The starting design is a 66-residue minibinder set against a bacterial peroxisomal trans-2-enoyl-CoA reductase. All structures here are modeled, so every effect on binding is a prediction and not a measurement.

Target sequence: MLALDMLQPENIKDTLHAYQMDKRCNVKRVMAEAVRWGARGARINSISPGIIVTPLALDEFNGPRGDFYKNMFAKCPAGRRGTADEIANVAELLMSDRGAFITGTDFLVDGGTTASYFYGPLKP

Starting design: FEEFLASLKKALVIMDEMRREDEKEAEVEFESEDGYKIRVRKDDEEDVIEFYRKTGKRATLLIIHL

Here is the predicted structure of the unmutated complex.
Amino acid sequence: MLALDMLQPENIKDTLHAYQMDKRCNVKRVMAEAVRWGARGARINSISPGIIVTPLALDEFNGPRGDFYKNMFAKCPAGRRGTADEIANVAELLMSDRGAFITGTDFLVDGGTTASYFYGPLKP
Amino acid sequence: FEEFLASLKKALVIMDEMRREDEKEAEVEFESEDGYKIRVRKDDEEDVIEFYRKTGKRATLLIIHL
Repeated sequence: MLALDMLQPENIKDTLHAYQMDKRCNVKRVMAEAVRWGARGARINSISPGIIVTPLALDEFNGPRGDFYKNMFAKCPAGRRGTADEIANVAELLMSDRGAFITGTDFLVDGGTTASYFYGPLKP
Repeated sequence: FEEFLASLKKALVIMDEMRREDEKEAEVEFESEDGYKIRVRKDDEEDVIEFYRKTGKRATLLIIHL
């Protein structure tokens, strides 16, 4: 039985923790899939992006959680949001022949936000 | 690179629209001129962009976890 009360808006810290834990689980998921795909001569990888400049991100910065997001990227090592270009650089490497020996890995491309959450200023 | 970036930007706009409309479950597919199949998928567990390409006998999948 799912405990849906953990999804309430007032549990923002629990939601952030669940998000961070889910990102760590993605590493194991992609490893497992890489074995299955590799048996058929195929590669699978993932990217876990951080805060990227998008129209949605701008709406959230102006919304009720705006100060939360501004605090997040201010406390990450990069100190800024990323761009679609920066994600695309990694994505193209992983999808191209230059990435032929890369499979089963998650590329964390977040300016250090996850690191700051577990070992830095964003730690709960 | 330019086609990858254009496809990624299009997928990000599509995801923004899904989120703005509070859709609980949505999926959109499109294909780039380079033959990448892109799937923008949202459900109650994850929001993802998937890039898939198969050339002959080699296939590659990339999942971007938003």

The binder's fourth strand pairs with a target strand through backbone hydrogen bonds to Arg43, Asn45 and Ile47. Its first helix lies along the target helix running from Ala84 to Met95 and reaches toward the target's Thr54 and Leu56.

Each trial is compared with the reference, the best design up to that point. Changed residues always belong to the binder, and the residues they touch belong to the target.

What happens when Phe4 goes to Leu, Leu12 to Tyr and Asp44 to Glu? In the first helix, Phe4 rests on the target's Ala91, Glu92 and Met95, and Leu12 on Thr54. Asp44, in a loop, makes no lasting contact.

Prediction: The variant is expected to be a stronger binder and becomes the reference, with all three changes. Leu4 trades Met95 for Ala88, Tyr12 adds Ile52, and Glu44 stays free. Branched leucine may nestle better against the target's alanines, and tyrosine has more reach, but their effects cannot be separated here.

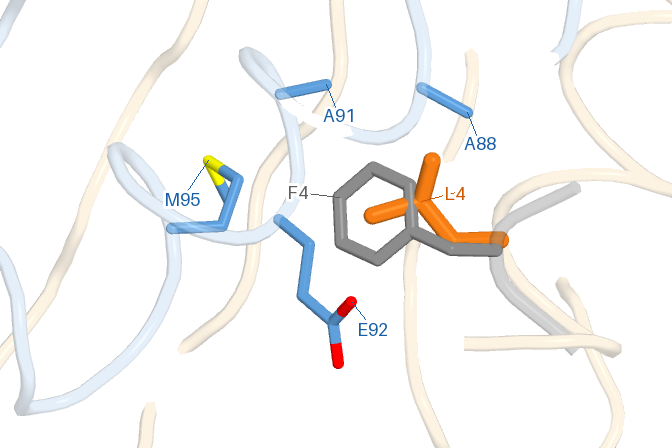
Phe4 to Leu near the target's Ala88, Ala91, Glu92 and Met95, with the old side chain gray, the new one orange and target residues blue. In every panel, a dashed line is a polar contact in that particular model; some don't hold up in repeat predictions, and the text doesn't count them.

How about Phe1 to Tyr, Ile63 to Tyr and His65 to Phe? Phe1 lies against the target's Ala88, Asn89 and Glu92. The other two pair with the target strand through their backbones, and His65 also touches Asn26.

Prediction: Predicted affinity decreases, and the reference stands. Tyr1 hydrogen-bonds to Asp85 and Asn89, Tyr63 to Glu33, and Phe65 spreads onto Arg29, Val30 and Ser46. These added contacts do not explain the loss, though covering polar groups with rings may carry a cost.

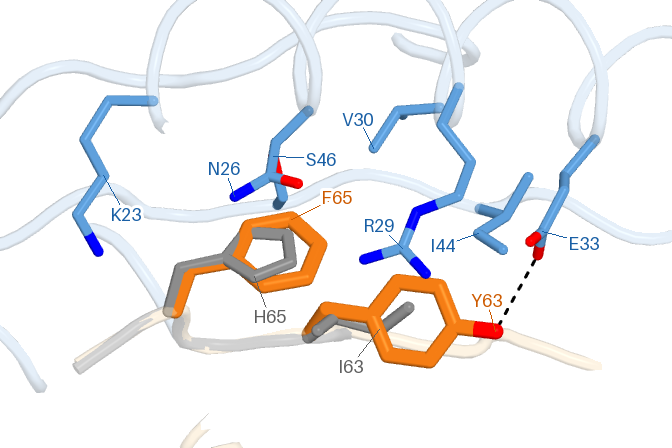
His65 to Phe and Ile63 to Tyr, with the target's Asn26, Arg29, Val30, Glu33 and Ser46.

What does Tyr12 to Gln do? The tyrosine extends from the first helix onto the target's Ile52 and Thr54.

Prediction: The change is predicted to be neutral and is not kept. Gln12 only grazes Ile52, Thr54 and Ala84, suggesting that a ring is not essential here.

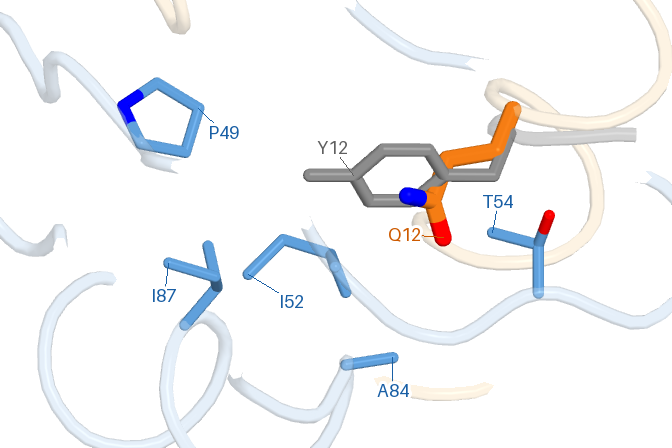
Tyr12 to Gln beside the target's Ile52, Thr54 and Ala84.

What follows from Glu2 to Ser? This glutamate, at the start of the first helix, has no stable contact with the target.

Prediction: The design is predicted to bind better, so Ser2 joins the reference. It merely brushes the target's Glu92, while binder Leu4 gains Met95 and binder Phe1 leaves Ala88 and Asn89. Removing a negative charge near Glu92 may ease repulsion, or serine may help the helix begin in a better position.

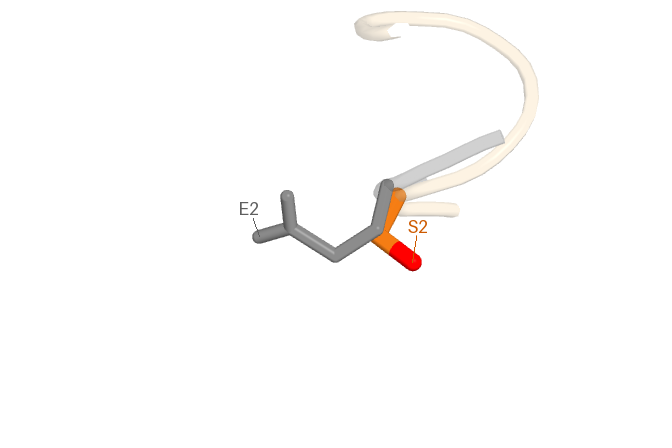
Glu2 to Ser, with no target residue close enough to be drawn.

How does Leu61 to Ile fare? Leu61, in the fourth strand, sits against the target's Trp37 and Ile44, and its backbone bonds to Arg43 and Asn45.

Prediction: Predicted affinity holds steady, and Leu61 stays. Isoleucine makes the same contacts, so this hydrophobic patch seems to accept either shape.

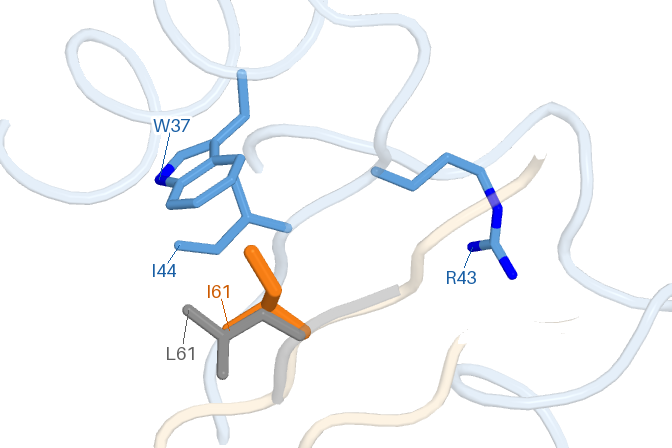
Leu61 to Ile next to the target's Trp37, Arg43 and Ile44.

What comes of Asp16 to Ala, Glu46 to Leu and Phe51 to Lys? In the reference, helix residue Asp16 hydrogen-bonds to the target's Thr54 and touches Leu56. On the third strand, Glu46 forms a salt bridge with Arg29 and Phe51 leans on Met95.

Prediction: This set is expected to give a weaker binder and is dropped. Ala16 and Leu46 lose the hydrogen bond and salt bridge. Lys51 still touches Met95 and bonds to its backbone, but binder Leu4 slips off Ala88, Ala91 and Met95. Lost polar pairs and a charge beside hydrophobic packing could each contribute.

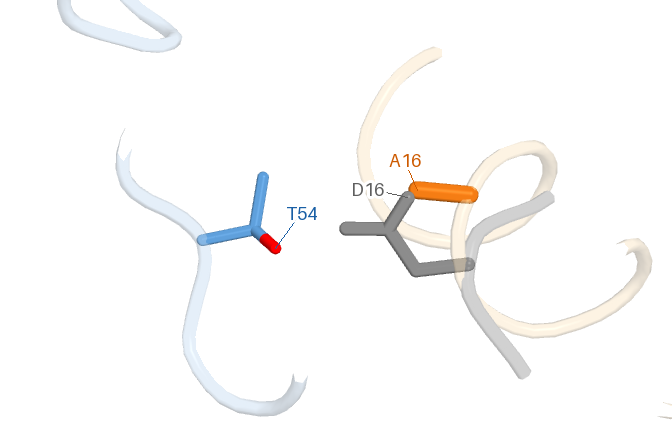
Asp16 to Ala near the target's Thr54, with the old binder laid onto the new pose.

What about Val13 to Arg, Tyr36 to Arg and Leu66 to Pro? Val13, in the first helix, skims the target's Leu56, and Tyr36, in the second strand, covers Met95. Terminal Leu66 lightly meets Tyr19, Lys23 and Pro49.

Prediction: Together they are predicted to be deleterious, and none is kept. Neither arginine finds a lasting partner, and Pro66 only grazes Lys23. Uncovering Met95 may matter, as may proline's stiffness beside the paired strand.

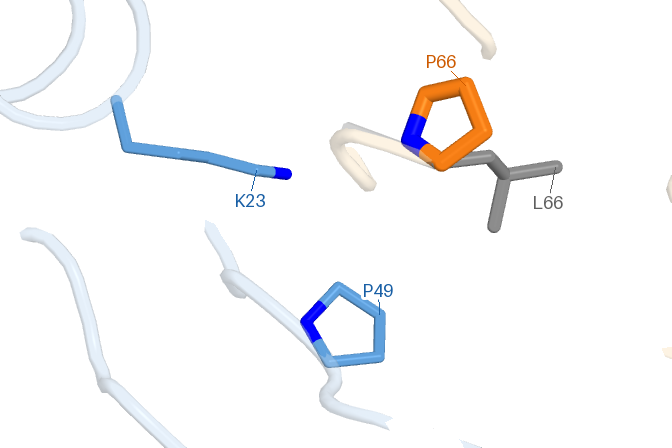
Leu66 to Pro with the target's Lys23 and Pro49.

What if Leu4 returns to Phe and Tyr12 to Leu, while Lys9 goes to Arg? Leu4 now contacts the target's Ala88, Ala91, Glu92 and Met95. Farther along the helix, Lys9 touches Ala84, and Tyr12 touches Ile52 and Thr54.

Prediction: The variant is predicted to bind worse, leaving the reference in place. Phe4 loses Ala88, Leu12 loses Ile52, and Arg9 hardly reaches Ala84. This mirrors the first trial and supports Leu4 and Tyr12 as a pair, without isolating either.

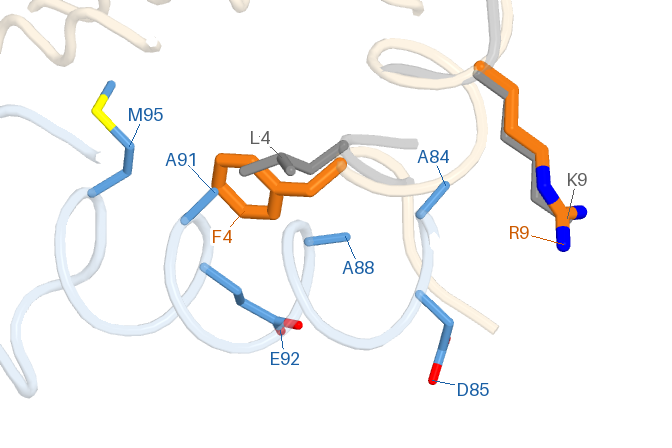
Leu4 to Phe and Lys9 to Arg along the target's Ala84, Asp85, Ala88, Ala91, Glu92 and Met95.

What is the effect of Phe30 to Tyr? This first-strand residue has no persistent contact with the target.

Prediction: No real change in affinity is expected, and Phe30 remains. Tyr30 also stays off the target, so its hydroxyl apparently has nothing to add.

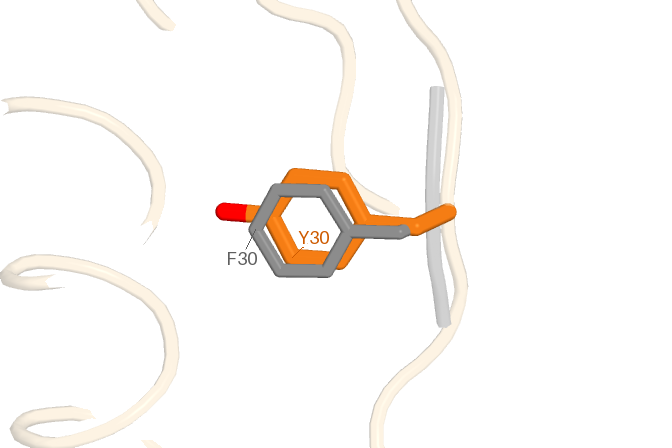
Phe30 to Tyr, with no target residue near enough to show.

And Thr60 to Ile? From the fourth strand, Thr60 touches the target's Arg43 and Met95.

Prediction: The swap is predicted to be neutral and is left out. Ile60 keeps both partners, so the threonine hydroxyl appears dispensable. Elsewhere, binder Arg20 gains a salt bridge to the target's Asp59 and binder His65 loses a hydrogen bond to Lys23, with no net effect.

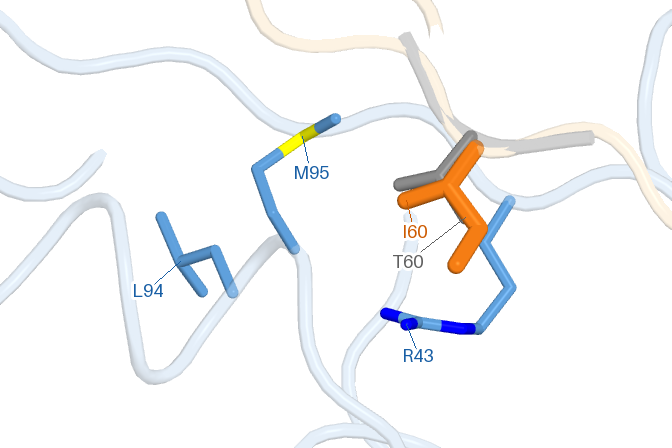
Thr60 to Ile among the target's Arg43, Leu94 and Met95.

Where do Phe1 to Glu, Tyr52 to Phe and Leu66 to Pro lead? Phe1 now just brushes the target's Glu92, third-strand Tyr52 lies against Trp37, and Leu66 skims Tyr19, Lys23 and Pro49.

Prediction: Predicted affinity decreases sharply, and the set is discarded. The modeled binder has no reliable placement, so new contacts cannot be read. A negative charge near Glu92 is one suspect, and Pro66 has now appeared in two unfavorable sets, but the cause is unresolved.

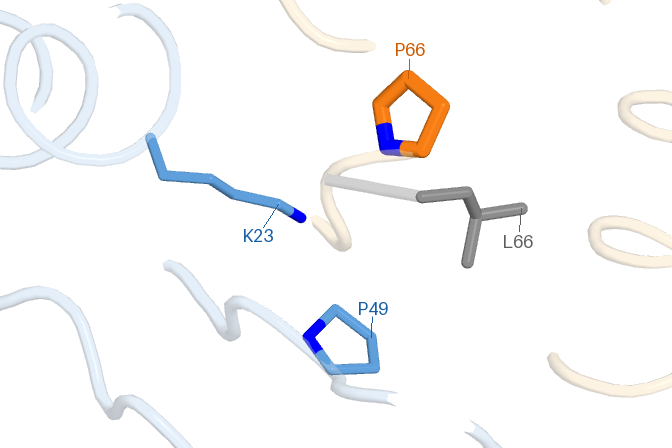
Leu66 to Pro, shown with the target's Lys23 and Pro49.

What does Val13 to Leu bring? The valine sits in the first helix, in faint contact with the target's Leu56.

Prediction: The design is expected to bind about as well, so Val13 stays. The longer leucine settles against Pro55, a contact that may be too peripheral to matter.

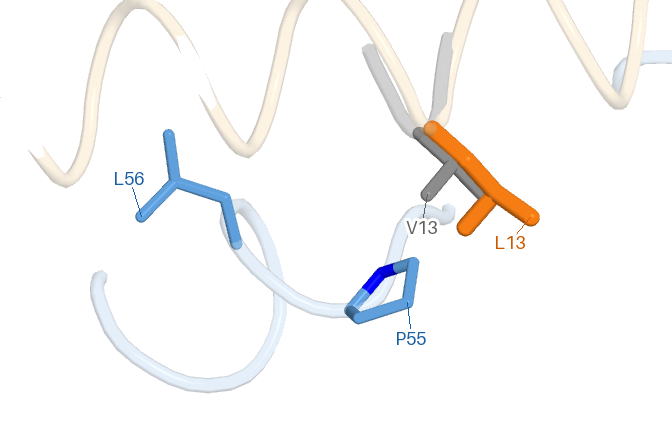
Val13 to Leu near the target's Pro55 and Leu56.

What results from Leu8 to Ile, Asp16 to Glu and Leu62 to Gly? In the helix, Leu8 meets the target's Ala84, Ile87 and Ala88, while Asp16 engages Thr54 and Leu56. Leu62 reaches from the fourth strand to Ser46, Ile47, Ala91 and Met95.

Prediction: A weaker binder is expected, and the reference is unchanged. Glu16 preserves its contacts, but Ile8 retains only Ala88 and Gly62 scarcely touches Asn45 and Met95. Thinner hydrophobic packing at positions 8 and 62 is the likely cost, and glycine may also loosen the strand.

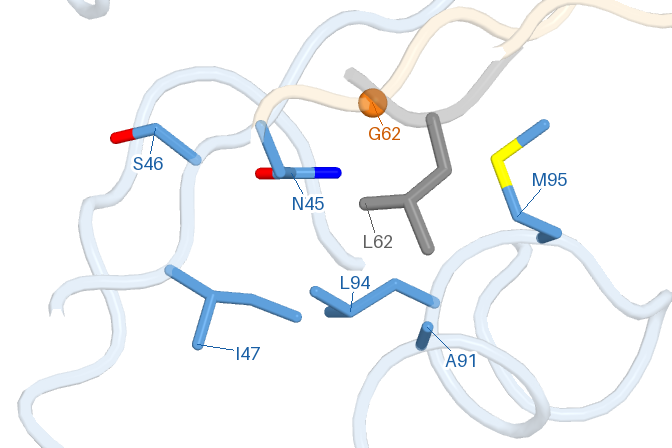
Leu62 to Gly facing the target's Asn45, Ser46, Ile47, Ala91 and Met95.

How do Tyr12 to Gln, Asp22 to Glu and Thr60 to Val work together? Tyr12 contacts the target's Ile52 and Thr54, loop residue Asp22 has no regular partner, and Thr60 touches Arg43 and Met95.

Prediction: Predicted affinity is essentially unchanged, and nothing is carried forward. Gln12 keeps Thr54, Glu22 stays free, and Val60 holds both of threonine's partners. This fits the tolerance already seen at positions 12 and 60.

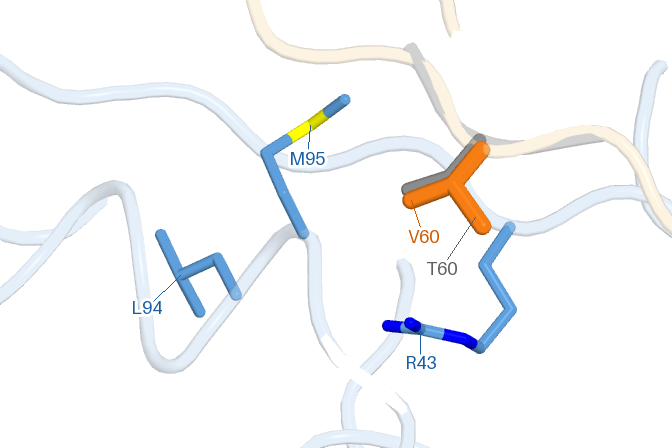
Thr60 to Val beside the target's Arg43, Leu94 and Met95.

What happens with Tyr36 to Leu, Lys57 to Gln and Leu62 to Gln? Tyr36 covers the target's Met95, and Lys57, in a loop, grazes Gly41. Leu62 fills the space by Ser46, Ile47, Ala91 and Met95.

Prediction: The variant is predicted to bind much worse and is set aside. Leu36 and Gln57 keep the old contacts. Gln62 hydrogen-bonds to the backbone of Asn45 and touches Ile47, Leu94 and Met95, but loses Ser46 and Ala91. Burying a polar amide in this hydrophobic site is a plausible cause, though it is not tested alone.

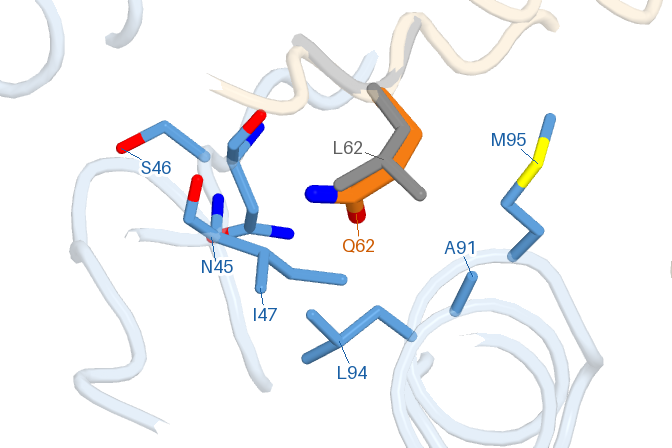
Leu62 to Gln among the target's Asn45, Ile47, Ala91, Leu94 and Met95.

What about Lys9 to Arg, Tyr12 to Arg and Leu66 to Glu? Lys9 touches the target's Ala84, Tyr12 lies on Ile52 and Thr54, and Leu66 brushes Tyr19, Lys23 and Pro49.

Prediction: The combination is predicted to be neutral and is not adopted. Arg9 forms a salt bridge with Asp85, Arg12 touches Ile52 and bonds to the backbone of Val53, and Glu66 skims Pro49. If these polar pairs are exposed, they may do little more than replace bonds to water.

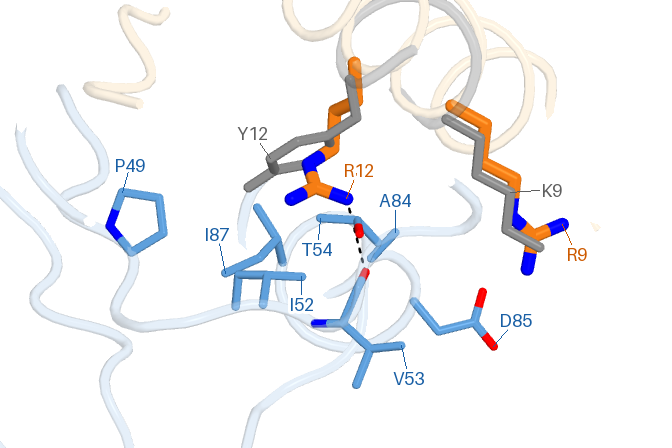
Tyr12 to Arg and Lys9 to Arg, with the target's Ile52, Val53, Thr54, Ala84 and Asp85.

What do Phe1 to Ile, Phe51 to Tyr and Leu62 to Val do? Phe1 grazes the target's Glu92, Phe51 leans on Met95, and Leu62 contacts Ser46, Ile47, Ala91 and Met95.

Prediction: They are predicted to be strongly deleterious, and the reference stands. Ile1 leaves the target and Tyr51 keeps Met95. Val62 touches Ile47, Leu94 and Met95 but misses Ser46 and Ala91, while binder Leu4 loses Ala88, Ala91 and Met95. A shorter side chain at 62 or an added hydroxyl at 51 may unsettle the packing that seats the helix.

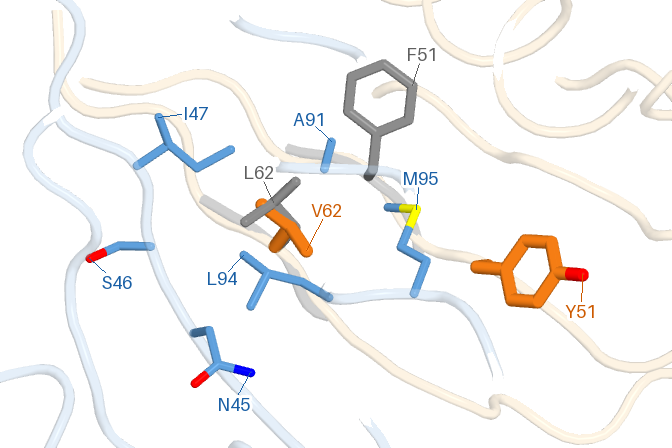
Leu62 to Val and Phe51 to Tyr near the target's Ser46, Ile47, Ala91, Leu94 and Met95.

How does Ile63 to Ser turn out? Ile63 sits in the fourth strand, its backbone bonded to the target's Asn45 and Ile47.

Prediction: Binding is expected to stay about the same, and Ile63 is retained. Serine keeps the same bonds, suggesting that this position works mainly through its backbone.

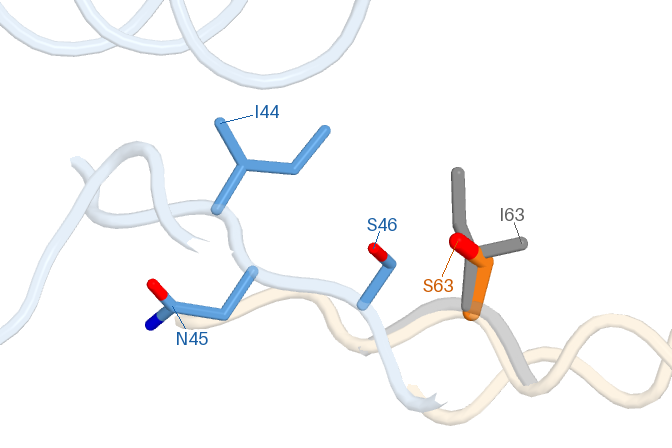
Ile63 to Ser alongside the target's Ile44, Asn45 and Ser46.

The best design overall carries Glu2 to Ser, Phe4 to Leu, Leu12 to Tyr and Asp44 to Glu. It is predicted to bind far better than the start, and its interface is modeled with confidence.

Final design: FSELLASLKKAYVIMDEMRREDEKEAEVEFESEDGYKIRVRKDEEEDVIEFYRKTGKRATLLIIHL

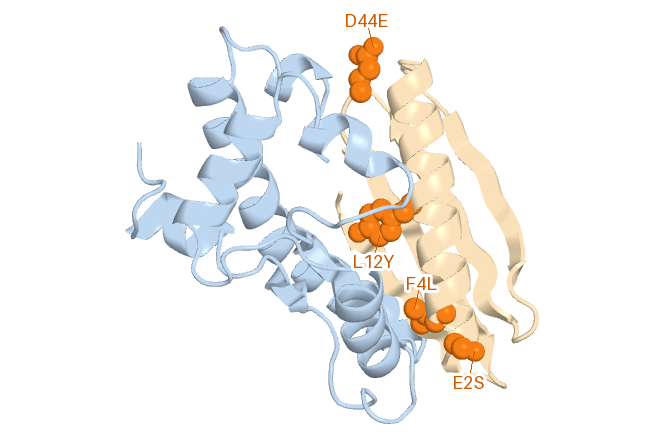
The whole final complex, with the target pale blue, the binder pale orange and the side chains that differ from the start as orange spheres.

The predictions favor a binder that pairs its backbone, from Ala59 to His65, with the target's Arg43, Asn45 and Ile47, and packs hydrophobic side chains against the neighboring target helix. Binder Leu4 and Leu8 cover that helix, Leu62 reaches the target's Ile47, Ala91 and Met95, and the rings of binder Tyr36 and Phe51 also meet Met95. Every set replacing Leu62 is predicted to bind worse, although each includes other changes. Serine is favored over glutamate at binder position 2, the only gain traced to a single change.

Around this core, the preferred design keeps binder Asp16 bonded to the target's Thr54, and binder Glu46 paired with the target's Arg29. There is latitude elsewhere in the binder: Tyr, Gln or Arg at 12, Thr, Ile or Val at 60, Leu or Ile at 61, and Ile or Ser at 63. The predictions caution against negative charge near the target's Glu92 and, on the evidence of combined changes, against a small or polar residue at binder position 62, charges at 36 or 51, and proline at 66. Extra contacts at the rim do not by themselves raise predicted affinity.